Side-chain swaps in a minibinder against a NYN domain-containing protein

The target was a NYN domain-containing protein from Oxalobacteraceae, possibly a single domain of it.

Target sequence: MIEDSYEIIEVGVDEITLVSGDANYVPAVEKLRLRGIPVHVVFWSHASRELKESATKFVDLNLYLNHLCK

Starting binder sequence: GPKKRQSVALDENGKPYIIAFKEDSYGKYNGIDPVFALQKNGYLYVLMQRKNRYLVLSINLDTDEVKVLKPDFTDFEEAKKYMLNQ

Computed backbone of the complex, before any changes:
Amino acid sequence: MIEDSYEIIEVGVDEITLVSGDANYVPAVEKLRLRGIPVHVVFWSHASRELKESATKFVDLNLYLNHLCK
Amino acid sequence: GPKKRQSVALDENGKPYIIAFKEDSYGKYNGIDPVFALQKNGYLYVLMQRKNRYLVLSINLDTDEVKVLKPDFTDFEEAKKYMLNQ
């Protein structure tokens, strides 16, 4: 049984943009933010509430559906 | 099974940043999937995929003005290069 775990490897960046709605990223996002690295999450509205709350900023792509569907 | 992905991209100053996502049941909406993103100069650029086509969503983070740029790429790396050159 291989447990899924999500890790974001810092490589000397000033901020991170995460394209995901998966709550499995929450521990990694929290660790980055504790180190002072902003994490912007970009996803649909149904992204995990915990992930949205952990992010420095959540960008909700549903707000832009009108631009995407035409 | 689920695929784990991390991407490293460079900002306009050559500093790396990481985009990580995992394919899951919540990763697609009406067949449109965000597959890459970067921020620079107050803009957020999001690469969106629908089937074998790619378009770039440009969001001005200061004004919320949104544009769809170059809506007709068929190659991920070409679209990504376009985004990196904005």

All structures and effects on binding described here came from assessing computer models of the interface, and none was measured.

The first variant, p.Ala37Ile, replaced an alanine in the binder's third strand that only grazed target Thr17 and Val19. The swap was predicted to be tolerated, and the starting design remained the incumbent. Isoleucine packed against target Val19 and Val42, but binder Pro34 lost its hold on Val19, so one contact may simply have replaced another.

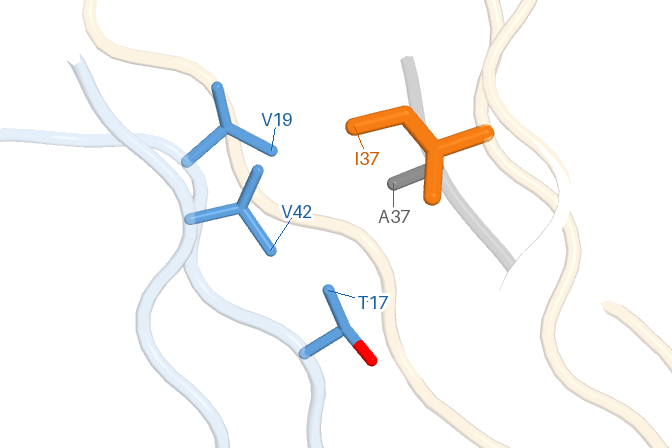
The p.Ala37Ile swap beside target Thr17, Val19 and Val42, with the old side chain in gray, the new one in orange and target residues in blue. In every panel, a dashed line is a polar contact in that particular model; the description keeps to bonds found in a majority of the models.

In the fifth strand, p.Leu55Pro removed a leucine that rested on target Leu68. This too was predicted to be tolerated and was not retained. Proline made no lasting contact with the target, suggesting that the leucine's contribution was dispensable.

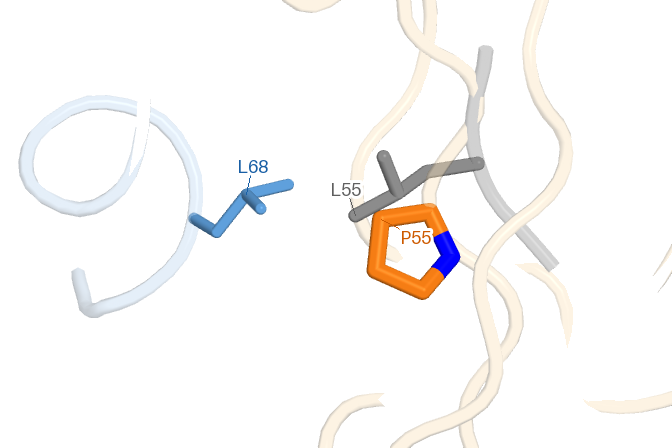
The p.Leu55Pro swap beside target Leu68.

The next variant combined p.Pro16Lys and p.Lys22Glu in the second strand. Pro16 had packed on target Val13, while Lys22 had packed against and hydrogen-bonded to target Tyr6. Predicted to be advantageous, the pair became the incumbent. Lys16 kept the Val13 contact and added backbone hydrogen bonds with target Asp14 and Glu15. Glu22 bonded to target Ser20, although it lay near the like charge of target Asp22. Replacing proline supplies a backbone NH and may have improved strand pairing, but neither swap was tested alone.

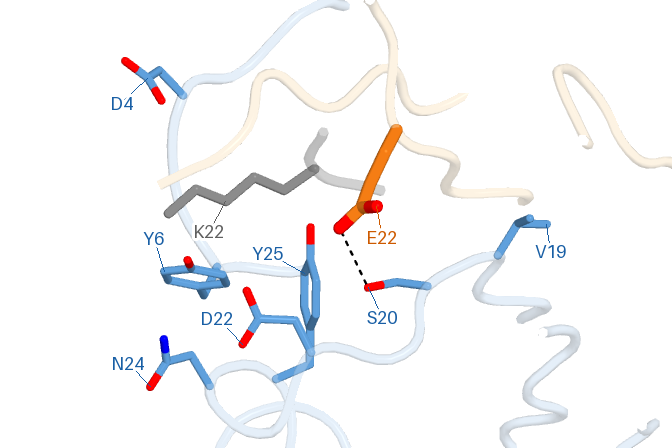
The p.Lys22Glu swap among target Tyr6, Ser20, Asp22 and Tyr25.

Binder Ile19, also in the second strand, scarcely reached target Thr17 before the swap p.Ile19Trp. The prediction was that tryptophan would be tolerated, and the incumbent stood. The large ring made no better contact with Thr17, so its added bulk apparently went unused.

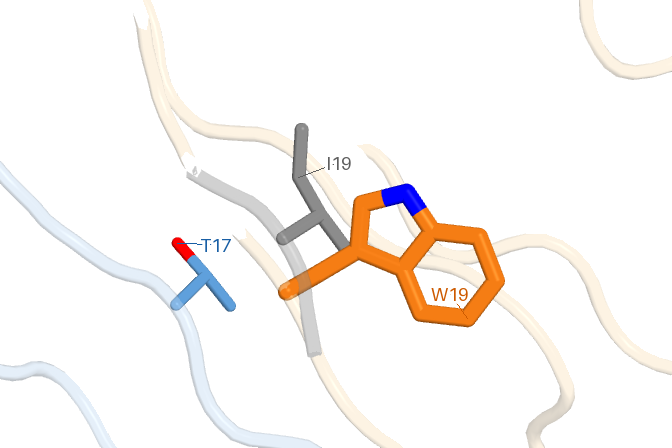
The p.Ile19Trp swap beside target Thr17.

Another variant paired p.Lys4Thr with p.Lys16Arg. Lys4, in the first strand, had formed a salt bridge and backbone pairing with target Glu3, bonded to the Glu7 backbone and packed on Tyr6 and Tyr25. Lys16 had engaged target Val13 to Glu15. Together the swaps were predicted to be damaging and were dropped. Thr4 bonded to target Ser5 and Tyr25 but lost Glu3, Tyr6 and Glu7, while Arg16 kept the backbone bonds without packing on Val13. Either loss could have mattered.

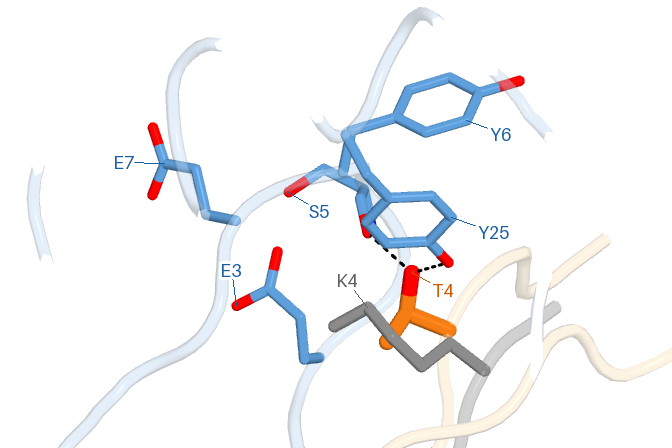
The p.Lys4Thr swap among target Glu3, Ser5, Tyr6, Glu7 and Tyr25.

The swaps p.Val8Ile, p.Ala20Glu and p.Leu61Gln came together. Val8, in the first strand, had no consistent target contact; Ala20, in the second, paired through its backbone with target Thr17 and Val19; and the loop residue Leu61 made a backbone hydrogen bond to target Lys57. A damaging effect was predicted, leaving the incumbent in place. Ile8 still found no partner, Glu20 kept the pairing and pressed against target Leu18, and Gln61 lost the Lys57 bond. The cost could not be assigned to any one swap.

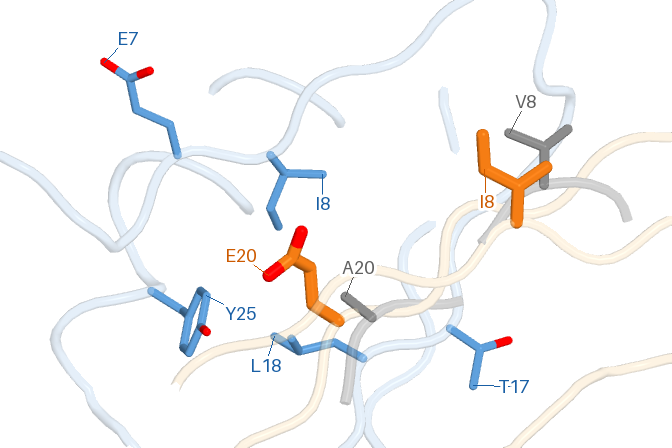
The p.Ala20Glu and p.Val8Ile swaps near target Glu7, Ile8, Thr17, Leu18 and Tyr25.

With p.Ile18Gly, the second strand gave up a side chain that packed on target Glu10, Val13 and Ile16, at a residue whose backbone paired with Glu15 and Thr17. The swap was predicted to be advantageous and was carried forward. Glycine kept only the backbone bonds, while binder Lys4 gained a bond to the target Ser5 backbone and binder Gln6 packed on target Ile9. Removing bulk may have let the first strand settle against the target.

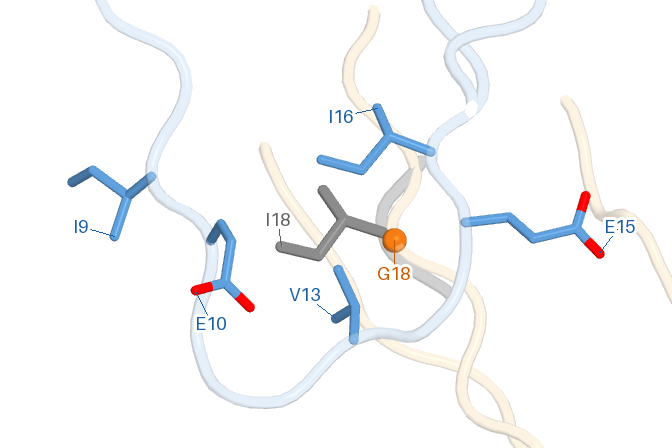
The p.Ile18Gly swap among target Ile9, Glu10, Val13, Glu15 and Ile16.

Binder Glu22, hydrogen-bonded to target Ser20 and Tyr25 but close to Asp22, was then changed by p.Glu22Thr. Threonine was predicted to be tolerated and was not adopted. It only brushed target Val19 and Tyr25, so relief from charge repulsion may have offset the lost bonds.

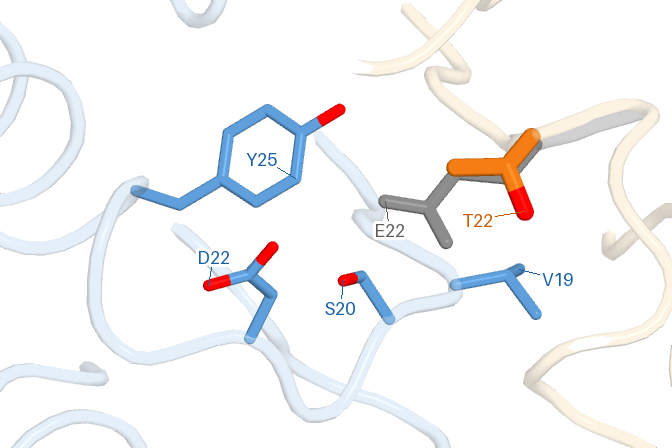
The p.Glu22Thr swap near target Val19, Ser20, Asp22 and Tyr25.

The swap p.Ala20Glu was next made alone, at the alanine paired with the backbone of target Thr17 and Val19. It was predicted to be damaging, and alanine stayed. The pairing survived, but glutamate lay against target Ile8 and Leu18, and binder Lys4 lost its bonds to target Glu3 and Ser5. A carboxylate is costly to bury among nonpolar side chains, which may also have hurt the earlier variant containing it.

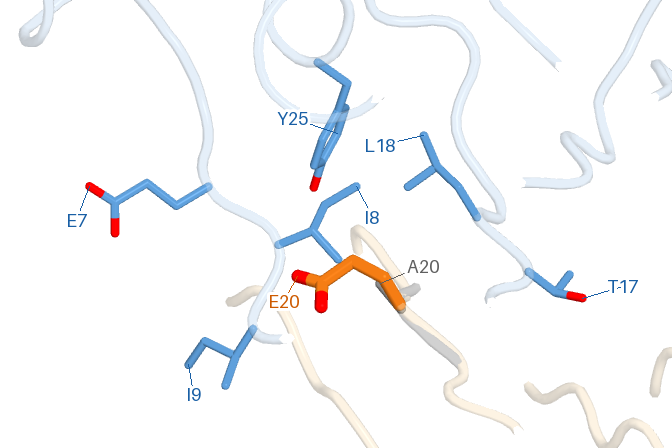
The p.Ala20Glu swap among target Ile8, Thr17, Leu18 and Tyr25.

In the loop before the third strand, p.Ile32Tyr replaced an isoleucine packed on target Trp44 and Leu68. This variant was set aside because the swap was predicted to be damaging. Tyrosine kept Leu68 but lost Trp44, suggesting that a rigid ring fitted this hydrophobic patch less well than an aliphatic chain.

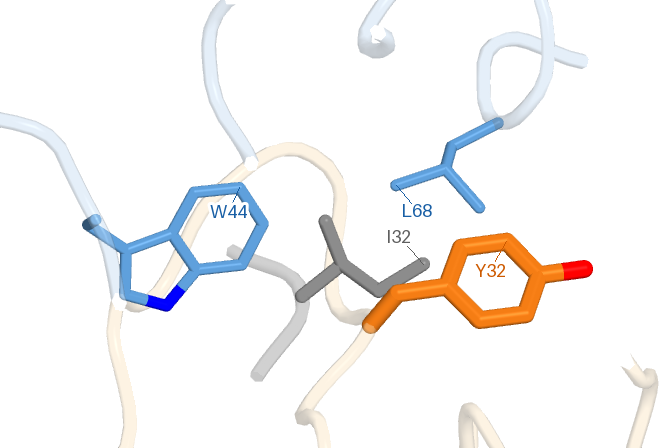
The p.Ile32Tyr swap beside target Trp44 and Leu68.

A charge reversal, p.Glu22Lys, restored the starting residue in place of the glutamate bonded to target Ser20 and Tyr25. It was predicted to be tolerated, and the incumbent was unchanged. Lysine packed on target Tyr6 and Tyr25 instead. Acidic, neutral and basic residues had now fared alike here, which pointed to p.Pro16Lys as the likelier source of the earlier paired gain.

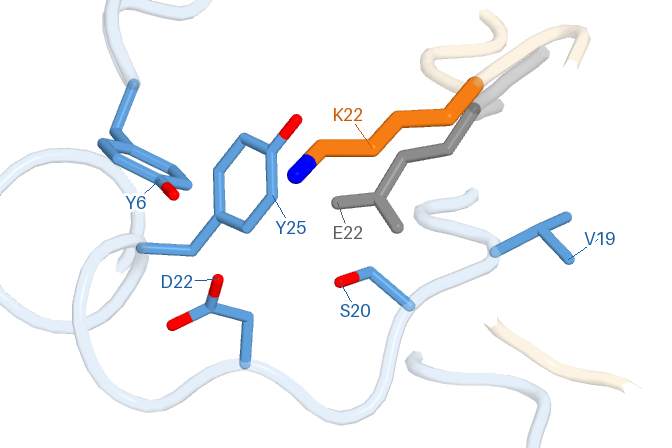
The p.Glu22Lys swap among target Tyr6, Ser20, Asp22 and Tyr25.

The variant p.Ile19Leu returned to the binder isoleucine that hardly touched target Thr17. Leucine was predicted to be advantageous and entered the incumbent. It packed on Thr17, as neither isoleucine nor tryptophan had done, although binder Pro34 lost contact with target Val19 and Leu61. Shape probably mattered more than size, since leucine branches farther from the backbone than its isomer.

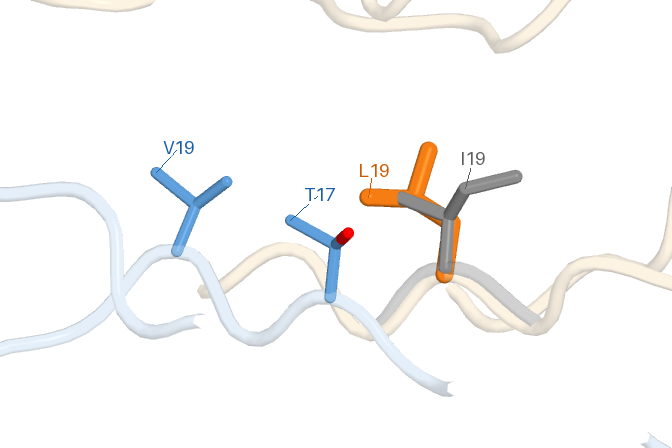
The p.Ile19Leu swap beside target Thr17 and Val19.

The swap p.Lys4Tyr replaced the first-strand lysine that formed a salt bridge with target Glu3, hydrogen-bonded to Glu3, Ser5 and Glu7, and packed on Tyr25. It was predicted to be severely damaging and was rejected. Tyrosine retained only a bond to the Glu7 backbone. As with threonine, the position had lost a long, flexible cation, which probably suited this acidic end of the target. The salt bridge was unlikely to be the whole reason, because it had also vanished with p.Glu22Lys.

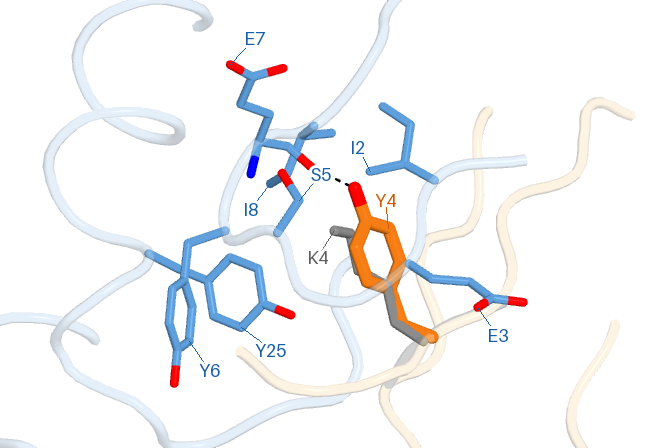
The p.Lys4Tyr swap among target Glu3, Ser5, Tyr6, Glu7 and Tyr25.

One variant brought together p.Tyr17Arg, p.Pro34Ile and p.Pro71Asp. Tyr17, in the second strand, had packed on target Glu15; Pro34, in the third, had rested on target Trp44; and the loop residue Pro71 had no regular partner. The combination, predicted to be advantageous, became the incumbent. Arg17 added a salt bridge with Glu15, and Ile34 packed on target Val19, Phe43, Trp44 and Leu61. Asp71 hydrogen-bonded to target His67 and formed a salt bridge with Lys70. Both charge pairing and fuller hydrophobic packing plausibly helped, though their shares were not separated.

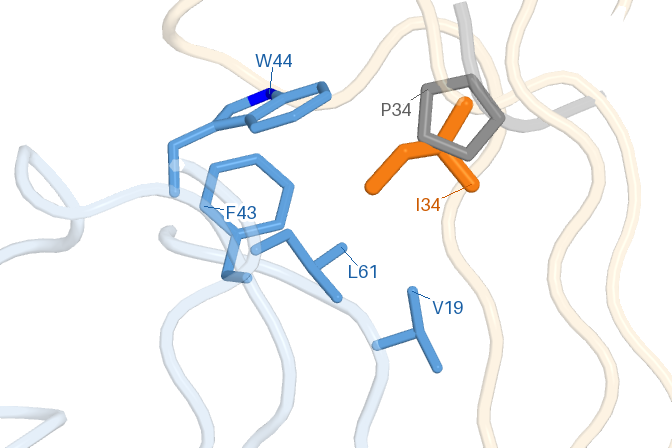
The p.Pro34Ile swap among target Val19, Phe43, Trp44 and Leu61.

Binder Ile32 now touched target Trp44, Leu65 and Leu68, and p.Ile32Met exchanged it for an unbranched chain. Methionine was predicted to be tolerated but was not kept. It lost Leu68 while holding Leu65 and Trp44, and keeping the tryptophan contact may explain why it fared better than tyrosine had.

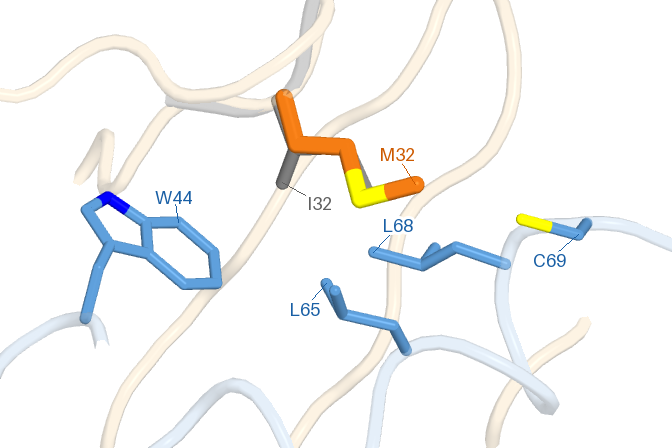
The p.Ile32Met swap beside target Trp44, Leu65 and Leu68.

In the fourth strand, p.Val46Leu lengthened a side chain that made only glancing contact with target Leu61. The incumbent again stood, with the swap predicted to be tolerated. Leucine packed on target Val19 and Leu61, but binder Leu44 lost target Thr17 and binder Leu57 lost target Tyr64, perhaps cancelling the benefit.

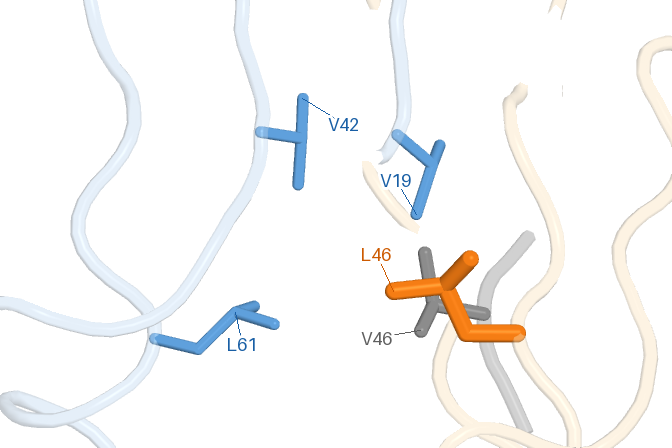
The p.Val46Leu swap near target Val19, Val42 and Leu61.

The swaps p.Gln6Glu, p.Lys15Pro and p.Leu55Ala touched separate strands. Gln6 had bonded to the backbone of target Glu7 and Ile9 and packed on Ile8 and Ile9. Lys15 had packed on target Asp14 and formed a salt bridge with Glu15, and Leu55 had rested on target His67 and Leu68. The set was predicted to be damaging and was discarded. Glu6 kept only packing on Ile9, Pro15 only Asp14, and Ala55 only Leu68. Since position 55 had accepted proline earlier, the lost polar bonds were the likelier cause; glutamate lacks the amide that lets glutamine donate to backbone carbonyls.

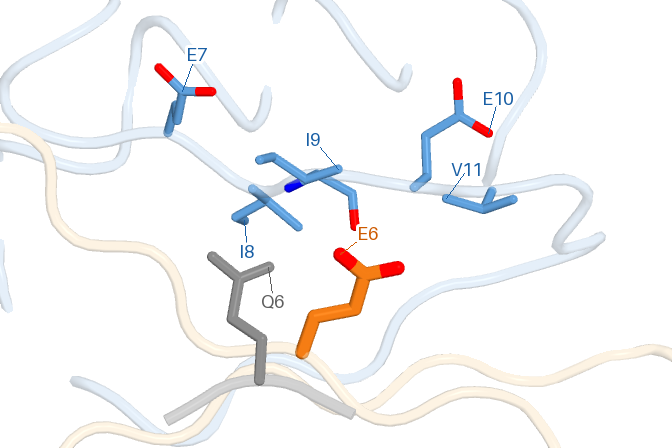
The p.Gln6Glu swap beside target Glu7, Ile8, Ile9, Glu10 and Val11.

Both p.Phe21Ala and p.Ile32Val shortened hydrophobic side chains. Phe21, in the second strand, had packed on target Val19, and Ile32 on target Trp44, Leu65 and Leu68. The predicted effect was strongly damaging, so neither was retained. Ala21 made no stable contact, Val32 lost Leu68, and the binder shifted on the target. Methionine at position 32 had lost Leu68 without penalty, making removal of the phenyl ring the stronger suspect, although it was not tested alone.

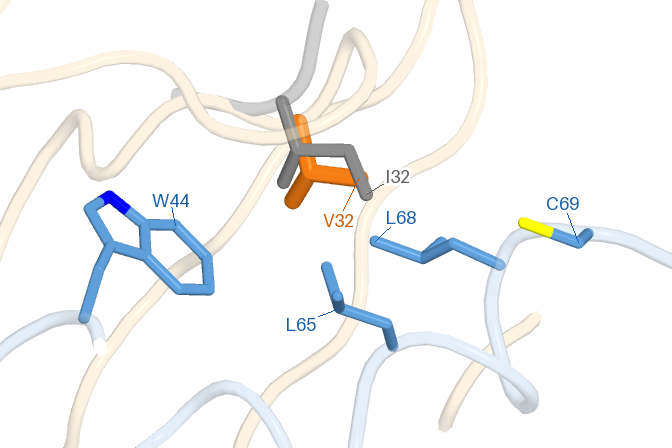
The p.Ile32Val swap beside target Trp44, Leu65 and Leu68.

Phenylalanines were introduced by p.Leu19Phe, p.Gly27Phe and p.Leu57Phe. Leu19 had packed on target Thr17, the loop residue Gly27 had made a backbone hydrogen bond to target Trp44, and Leu57, in the fifth strand, had packed on target Tyr64. The variant was predicted to be damaging and did not displace the incumbent. Phe19 only skimmed target Thr17 and Val19, Phe27 kept its bond and added packing on target Phe43, and Phe57 exchanged Tyr64 for target Leu61. Binder Ile34 also lost Val19, so the rings may have disturbed existing packing, with no single swap clearly responsible.

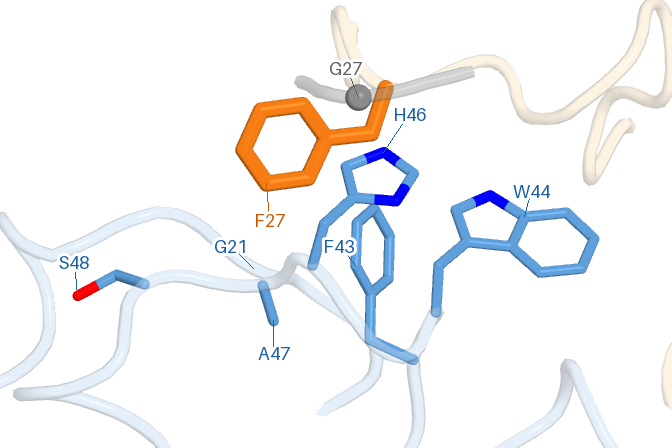
The p.Gly27Phe swap near target Gly21, Phe43, Trp44 and His46.

The best design overall thus carried p.Pro16Lys, p.Tyr17Arg, p.Ile18Gly, p.Ile19Leu, p.Lys22Glu, p.Pro34Ile and p.Pro71Asp. It was predicted to be far better than the starting design, and its interface was modelled with confidence.

Final binder sequence: GPKKRQSVALDENGKKRGLAFEEDSYGKYNGIDIVFALQKNGYLYVLMQRKNRYLVLSINLDTDEVKVLKDDFTDFEEAKKYMLNQ

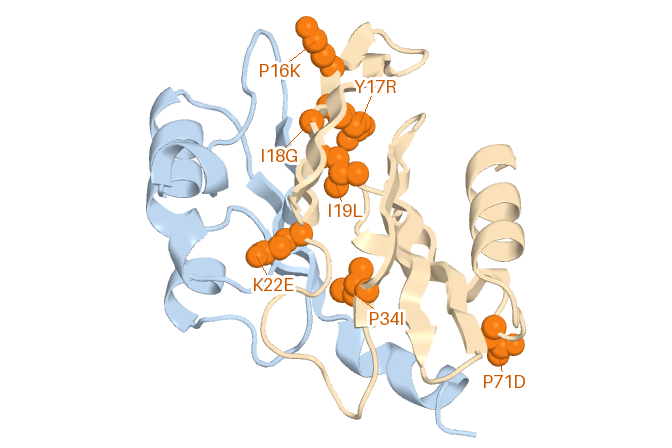
The final complex, with the target in pale blue, the binder in pale orange and side chains that differ from the start as orange spheres.

The predictions favored a binder whose second strand paired with the target backbone from Asp14 to Val19, through binder positions 16, 18, 20 and 22. Along that strand they favored lysine over proline at 16, glycine at 18, leucine at 19 and a small, uncharged residue at 20, while position 22 accepted either charge or none. The target's polar and acidic surfaces were best met by binder Lys4, Gln6, Lys15 and Arg17, and target His67 and Lys70 by Asp71. Of these polar residues, only Lys4 was tested in isolation.

The hydrophobic face around target Val19, Phe43, Trp44, Leu61, Leu65 and Leu68 was best covered, in the models, by binder Phe21, isoleucine or methionine at 32, and isoleucine at 34. Extra bulk at 37 or 46 brought no predicted gain. The predictions argued against tyrosine at 4 or 32 and glutamate at 20 and, less directly, against shrinking Phe21, putting proline in the second strand or adding several aromatic rings at once.